# Editing a minibinder against a Clostridium sigma factor

A tyrosine flanked by a histidine and another tyrosine marked the site on the target, a sigma-70 family RNA polymerase sigma factor from Clostridium (possibly a single domain of it).

Target sequence: MEEIELIKKAQDGNKHAMNILLQNNYKALYGFTLKMTANEDLTQDIVQEVCLKAVVNINKFKGKSKFQSWLISISINYYRDIIRKNKKIDYSCEIELSHIENNETDTILDRLQVEEMLKELKKMPYEKRISFILKHYYGYSYEEISKVFKCSEGTVKSRVFYTASRLKKKLVGSEV

Starting binder: MSDEEVFEKLKRLAKRRAKRRAERDGDDELYSRKMKQIESAAEIFRSQKNSDEAFGILFALLI

The two are predicted to dock like this:
């Protein structure tokens, strides 16, 4: 069944169609949220809340974006609210590397370089981290990202540029 | 290290990672998709119009 048809049925109250929509998009939502939070427990909590919010707000979905992108927006907004309300969220998560980078056959040097990049990415403010992930991993345009954050495209470009520069600088430094 | 040397190293790392993931998962389409992204980054880098975008693409392939 096409996604557009499932959305219309879910908006009409069809719970089965809503469940199929969420099931079809769960893996992408979870994968993105895990990259965003670097915390498996927090990711599980956010994904649950995103699913609940999607069910409650399906009638607000206008179809101007893919359903997956809408779910991802909900996760970003919810994570931002968590950060703004909580003074102390520990962003260090050791589990993140095992889920994103199970790479047992890499050389020790290659692993160390990737770990350095991931550590640098995790240190960045979440706006820069999320903008970089959306742009380069998920293929969002700067315009699409600017709508997610309600900021200018120039701000998004700066965030993505800064992140790429920091990762490049860290890689050059680790060669010494 | 020059930008070219860094870029070539990242390209090798991204190719190796994509190959290992495709073999582990038995997913030849994964490798093809990742190789297309790597080739796109290489073209952007050669054009010298937006080297930060080219590096960004390769870094994203490693995460």
């Amino acid at each position: 069944m096409e996604e557009i048809e499932l959305i219309k049925k879910a908006q009409d109250g069809n719970k089965h169609a809503m469940n199929i929509l969420l099931q079809n998009n769960y893996k992408a939502l979870y994968g993105f949220t895990l990259k965003m939070t670097a915390n498996e427990d927090l990711t599980q909590d956010i994904v649950q809340e995103v699913c609940l919010k999607a069910v409650v707000n399906i009638n607000k979905f206008k179809g101007k974006s893919k359903f997956q992108s809408w779910l991802i927006s909900i996760s970003i907004n919810y994570y931002r609210d968590i950060i703004r309300k909580n003074k102390k969220i520990d962003y260090s998560c050791e589990i993140e590397l095992s889920h994103i980078e199970n790479n047992e056959t890499d050389t020790i040097l290659d692993r160390l370089q990737v770990e350095e990049m991931l550590k640098e990415l995790k240190k960045m403010p979440y706006e820069k981290r999320i903008s970089f992930i959306l742009k380069h991993y998920y293929g969002y345009s700067y315009e699409e990202i600017s709508k997610v954050f309600k900021c200018s495209e120039g701000t998004v470009k700066s965030r993505v540029f800064y992140t790429a520069s920091r990762l490049k600088k860290k890689l050059v430094g680790s060669e010494v | 290290m020059s930008d070219e040397e860094v870029f070539e190293k990242l390209k090798r790392l991204a190719k190796r990672r994509a190959k290992r993931r495709a073999e582990r998962d038995g997913d030849d389409e994964l490798y093809s998709r990742k190789m297309k992204q790597i080739e796109s980054a290489a073209e952007i880098f050669r054009s010298q119009k937006n080297s930060d975008e080219a590096f960004g693409i390769l870094f994203a392939l490693l995460i």

Every structure and binding effect described here was predicted by computation, not measured.

That tyrosine was Tyr137. In the 63-residue starting binder, helix 3 and the C-terminus lay against it and against a largely nonpolar target surface including Met117, Leu121, Phe161 and Leu167. Binder helix 1 formed salt bridges with the target's Glu101, Asp106 and Asp110. Each step made one edit to the parent, the best binder so far.

## Step 1: Leu13Met

Leu13Met, in helix 1, left the score essentially unchanged. Leucine had rested against target Asp110, and methionine did the same. The more flexible nonpolar chain found no new partner, and leucine was kept.

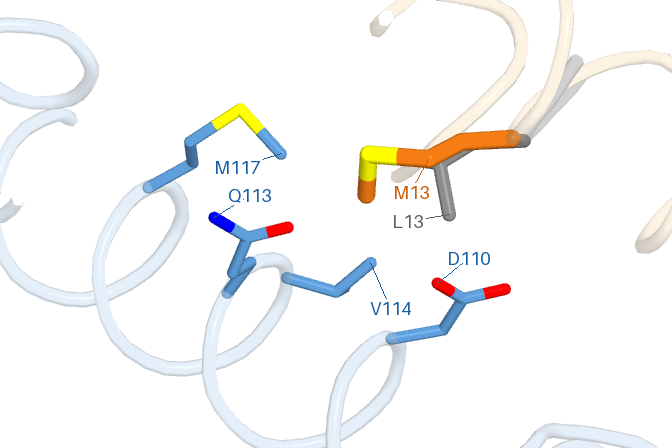
Leu13Met near target Asp110, Gln113, Val114 and Met117, with the old side chain gray, the new one orange and target residues blue. Throughout, dashed lines are the polar contacts of just the one model drawn; the description keeps to bonds found in a majority of the models.

## Step 2: Asp52Ala

Asp52Ala, in helix 3, was predicted neither to stabilize nor to destabilize the complex. Both residues touched target Phe161, while binder Glu53 lost contact with target His136. Trimming away the charge brought no evident benefit, so the parent stayed.

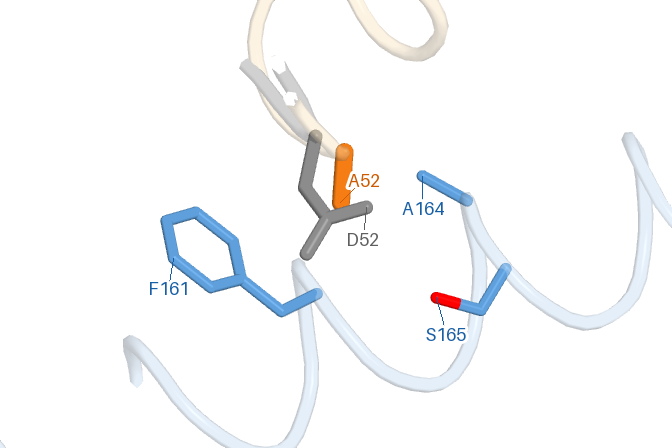
Asp52Ala beside target Phe161, Ala164 and Ser165.

## Step 3: Arg17Lys

With Arg17Lys in helix 1, the design scored level with the parent and was set aside. Arginine had formed a salt bridge with target Glu101, whereas lysine had no stable partner. Elsewhere, binder Lys9 paired with target Asp110 and binder Phe59 reached target Leu171, which may have offset the loss.

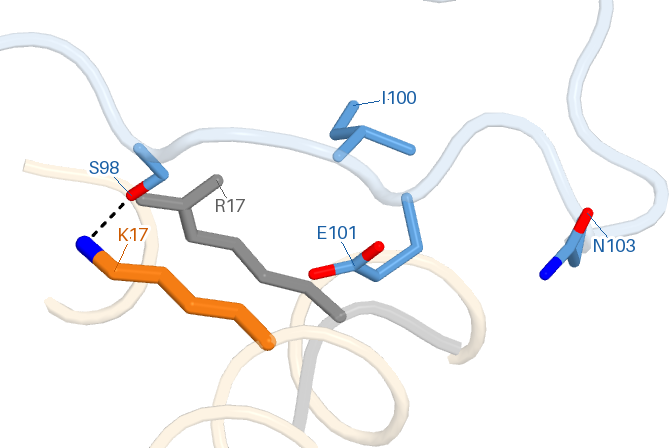
Arg17Lys near target Ser98, Ile100, Glu101 and Asn103.

## Step 4: Phe59Trp

Phe59Trp, in helix 3, was predicted to destabilize the complex and was dropped. Phenylalanine had nestled among target Met117, Leu167 and Lys168. Tryptophan could not be placed reliably. Its larger ring may not have fitted, although the uncertain geometry left the cause open.

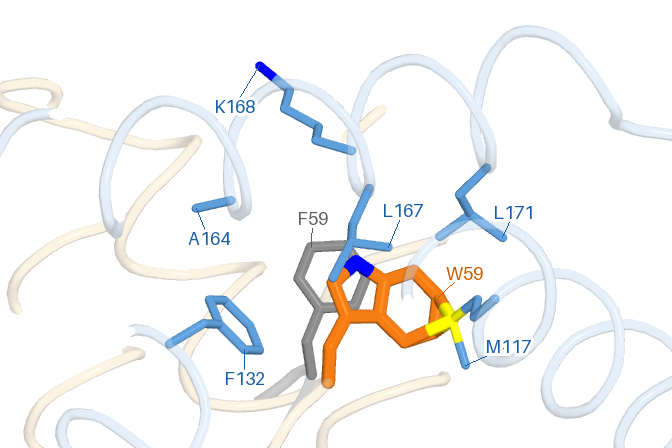
Phe59Trp among target Met117, Phe132, Leu167, Lys168 and Leu171.

## Step 5: Ile63Leu

At the C-terminus, Ile63Leu made no clear difference to the score. Isoleucine had contacted target Leu118 and Leu121, and leucine leaned on target Tyr137 instead. Binder Phe59 gained target Ala164, while binder Lys9 lost its hydrogen bond to target Gln113. The exchange appeared even, and isoleucine stayed.

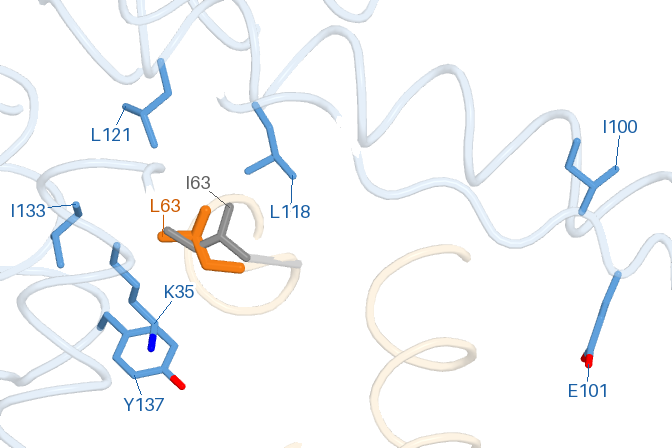
Ile63Leu near target Leu118, Leu121, Ile133 and Tyr137.

## Step 6: Phe55Trp

Phe55Trp, in helix 3, was superior by the score and became the parent. Phenylalanine had lain against target Lys168. Tryptophan kept that contact and extended to target Val172, so its broader ring probably covered more nonpolar surface.

Helix 1 contacts changed too. Binder Lys9 and Arg16 gained salt bridges to target Asp110 and Asp106, respectively, while binder Arg21 came near the like charge of target Lys35. Binder Met1 lost its packing and Lys9 its salt bridge with target Glu175, and binder Asp3 no longer paired with target Lys168. The gain may therefore not have been purely local.

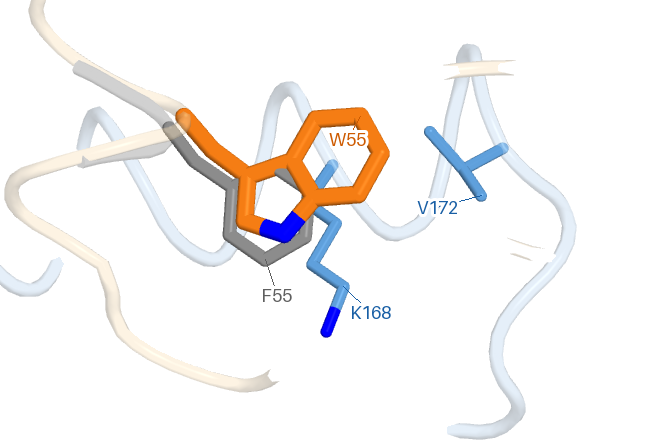
Phe55Trp beside target Lys168 and Val172.

## Step 7: Lys34Gln

In helix 2, Lys34Gln was predicted to stabilize the complex, and it was carried forward. Glutamine preserved lysine's hydrogen bond to the backbone of target Tyr137 but no longer packed against that residue. Binder Arg21 now hydrogen-bonded to Tyr137 and lay against it, away from target Lys35, and binder Leu30 met target Tyr138.

Removing a positive charge may have let Arg21 settle there. These gains apparently outweighed the loss of binder Lys9's hydrogen bond to target Gln113 and of binder Phe59's contact with target Met117.

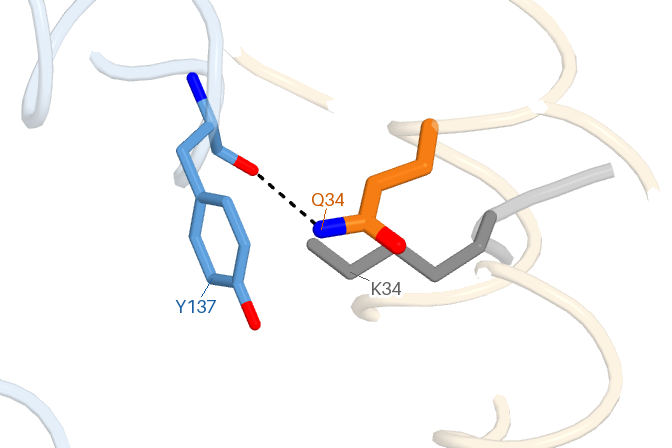
Lys34Gln beside target Tyr137.

## Step 8: Asp3Ile

Asp3Ile, early in helix 1, was neither superior nor inferior by the score. In this parent, aspartate only grazed target Val172. Isoleucine reached Val176, the last target residue, where a probably mobile chain end offered little support. The edit was not kept.

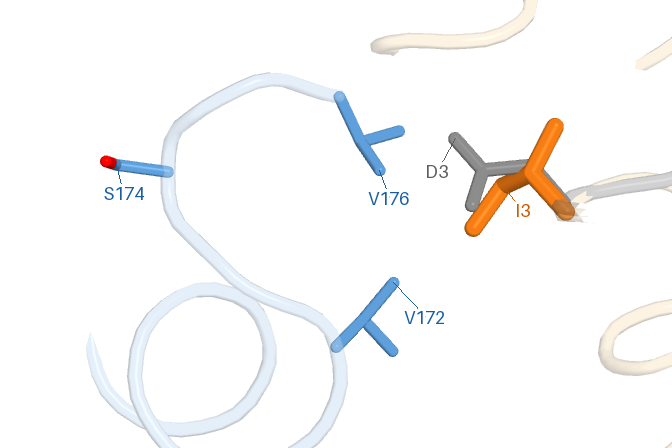
Asp3Ile near target Val172, Ser174 and Val176.

## Step 9: Gln37His

Predicted stability held steady with Gln37His in helix 2. Glutamine had only brushed target Lys135 and His136, while histidine packed against His136 and hydrogen-bonded to it. However, target Tyr138 lost its contact with binder Leu30 and its backbone hydrogen bond with binder Arg33. The changes plausibly cancelled, and glutamine remained.

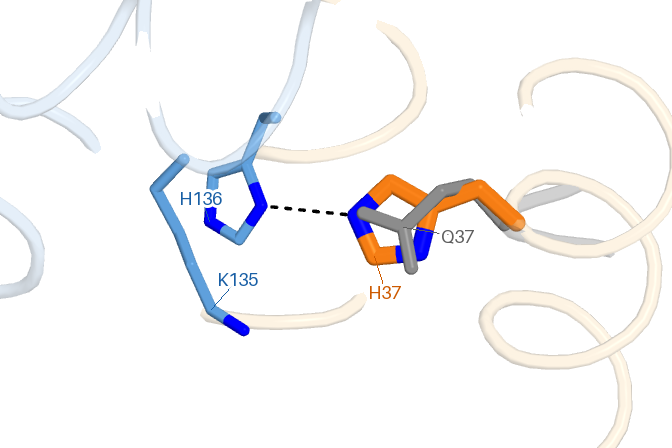
Gln37His beside target Lys135 and His136.

## Step 10: Asp52Val

Asp52Val proved superior by the score and gave the new parent. Here the helix 3 aspartate had touched and hydrogen-bonded to target Ser165 and formed a salt bridge with target Lys168. Valine gave up the polar bonds and sat against target Phe161, Ala164 and Ser165. Since alanine had made no difference in an earlier parent, filling this patch with nonpolar bulk probably mattered more than removing the charge.

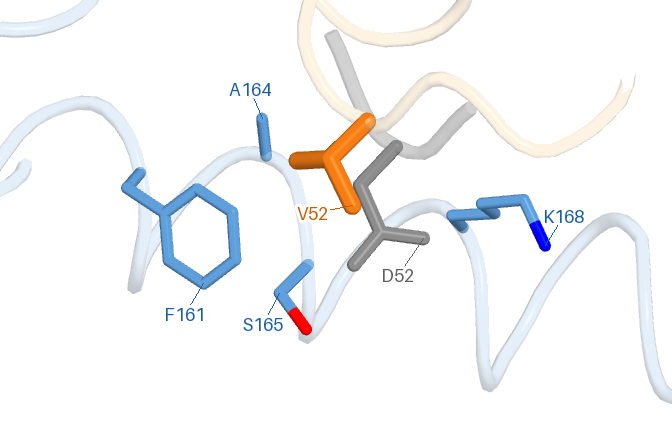
Asp52Val among target Phe161, Ala164, Ser165 and Lys168.

## Step 11: Leu62Gln

Leu62Gln, at the end of helix 3, had no appreciable effect on predicted stability and was not adopted. Leucine had skimmed target Val114 and Met117, and glutamine made fuller contact with Met117. Tolerance of a polar amide suggested a partly exposed position.

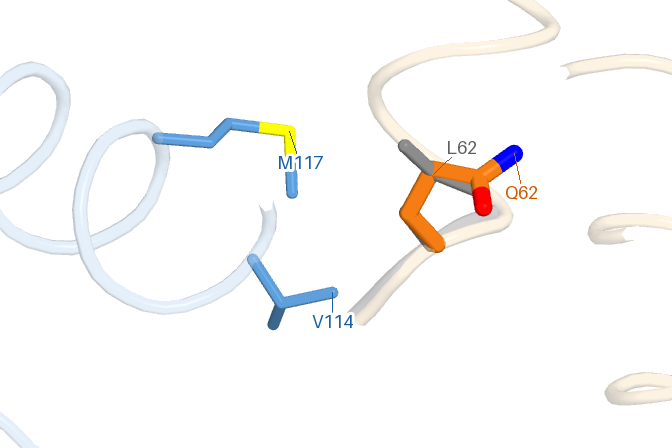
Leu62Gln near target Val114 and Met117.

## Step 12: Arg24Thr

The score hardly moved with Arg24Thr in helix 1, and the parent stood. Both side chains made only glancing contact with target Lys27, consistent with a peripheral position. Binder Arg20 lost its salt bridge to target Asp106 at no evident cost.

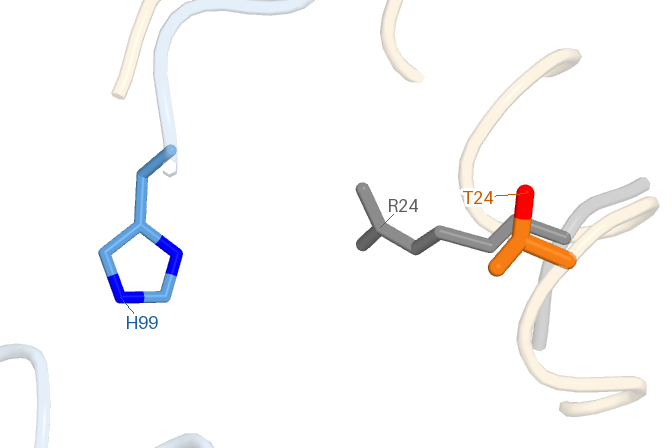
Arg24Thr shown with target His99.

## Step 13: Asp3Ile

Asp3Ile, now made in the parent containing Val52, again scored about even. Isoleucine this time packed against target Val172, which aspartate had scarcely reached. Nonpolar contact from this end of helix 1 had helped in neither background, and aspartate stayed.

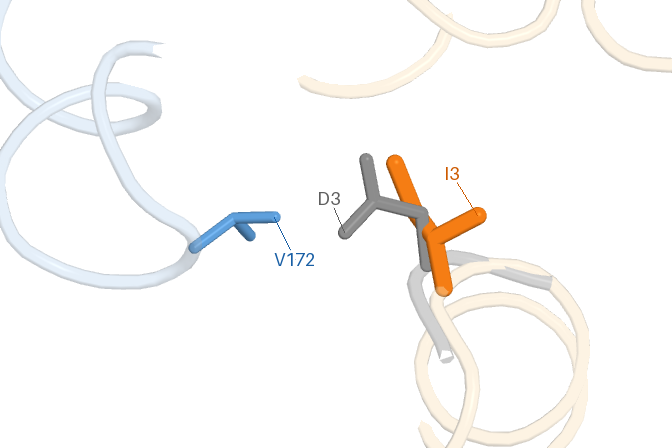
Asp3Ile beside target Val172.

## Step 14: Leu13Phe

Leu13Phe was predicted to leave the complex about as stable as before. The ring kept leucine's contact with target Asp110 and added target Val114, but the contacts did not explain why this gained nothing. As with methionine, a different nonpolar shape was merely tolerated, and leucine was retained.

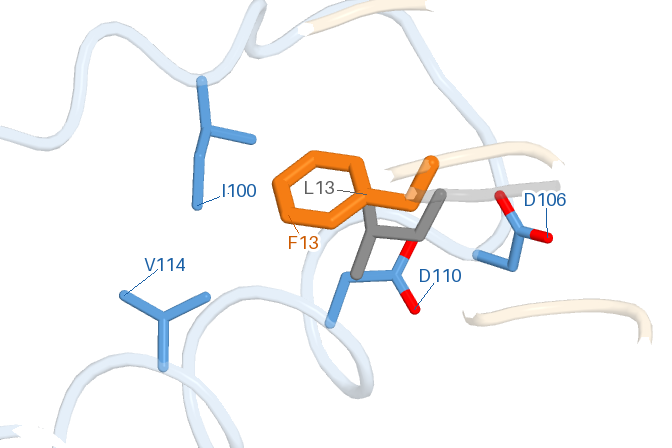
Leu13Phe near target Ile100, Asp106, Asp110 and Val114.

## Step 15: Gln37Phe

By the score, Gln37Phe roughly matched the parent, which was kept. Glutamine had by now formed a hydrogen bond to the backbone of target His136. Phenylalanine could not, but it spread across target His136, Tyr138 and Gly139. Packing seemed to replace the polar bond at about equal value.

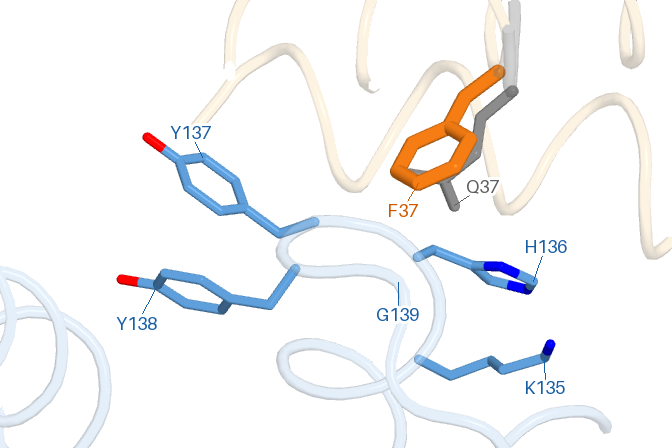
Gln37Phe beside the target stretch from Lys135 to Gly139.

## Step 16: Ala60Ile

Ala60Ile, in helix 3, was predicted to destabilize the complex severely and was discarded. Alanine's methyl group had fitted against target Phe132, His136 and Tyr137. Isoleucine touched these and target Ile133 as well, but binder Ile63 lost contact with Tyr137. The branched side chain probably crowded a close-fitting spot and disturbed the seating of the helix.

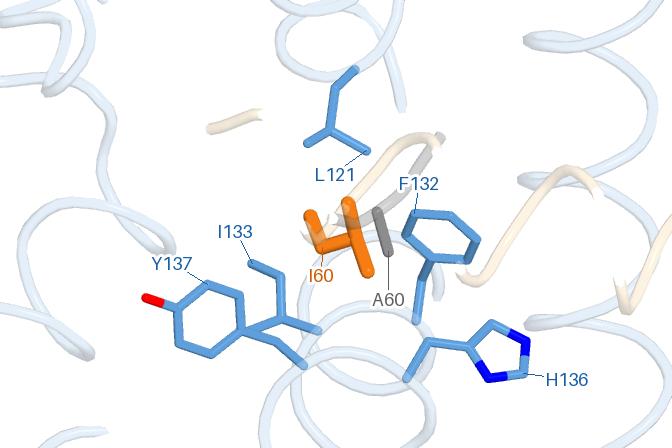
Ala60Ile among target Leu121, Phe132, Ile133, His136 and Tyr137.

## The resulting design

The best design came from step 10 and carried Lys34Gln, Asp52Val and Phe55Trp. It was far superior to the start by the score, and its interface was predicted with confidence.

Final binder: MSDEEVFEKLKRLAKRRAKRRAERDGDDELYSRQMKQIESAAEIFRSQKNSVEAWGILFALLI

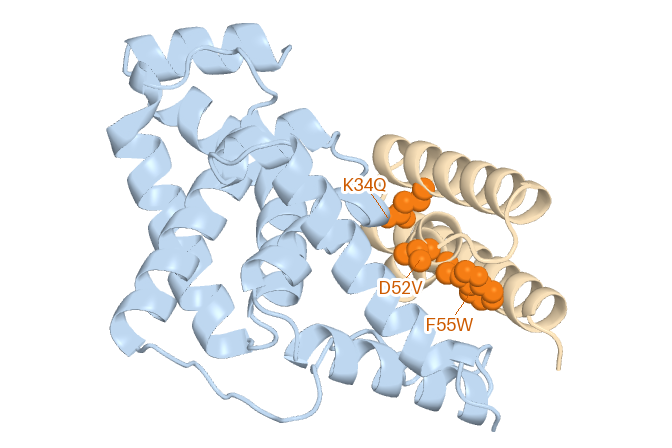
The whole final complex, with the target pale blue, the binder pale orange and the side chains that differ from the start as orange spheres.

## What this target wanted from a binder

The predictions favored a nonpolar helix 3 face with each side chain sized to its place. That meant valine at binder position 52 against target Phe161 and Ala164, tryptophan at 55 across target Lys168 and Val172, phenylalanine at 59 against target Leu167 and Leu171, and a small alanine at 60 against target Phe132, His136 and Tyr137. Either isoleucine or leucine served at 63.

Around target Tyr137, they favored neutral glutamine at binder position 34, hydrogen-bonded to the backbone, with binder Arg21 also engaging the tyrosine. Basic binder residues at 9, 16, 17 and 20 complemented target Glu101, Asp106 and Asp110, although some individual salt bridges appeared dispensable.

The edits tried at binder positions 3, 13, 24, 37 and 62 brought no predicted benefit, even when they added contacts. The changes to avoid, by these predictions, were enlargements where helix 3 already seemed to fit closely: tryptophan at 59 and, above all, isoleucine at 60.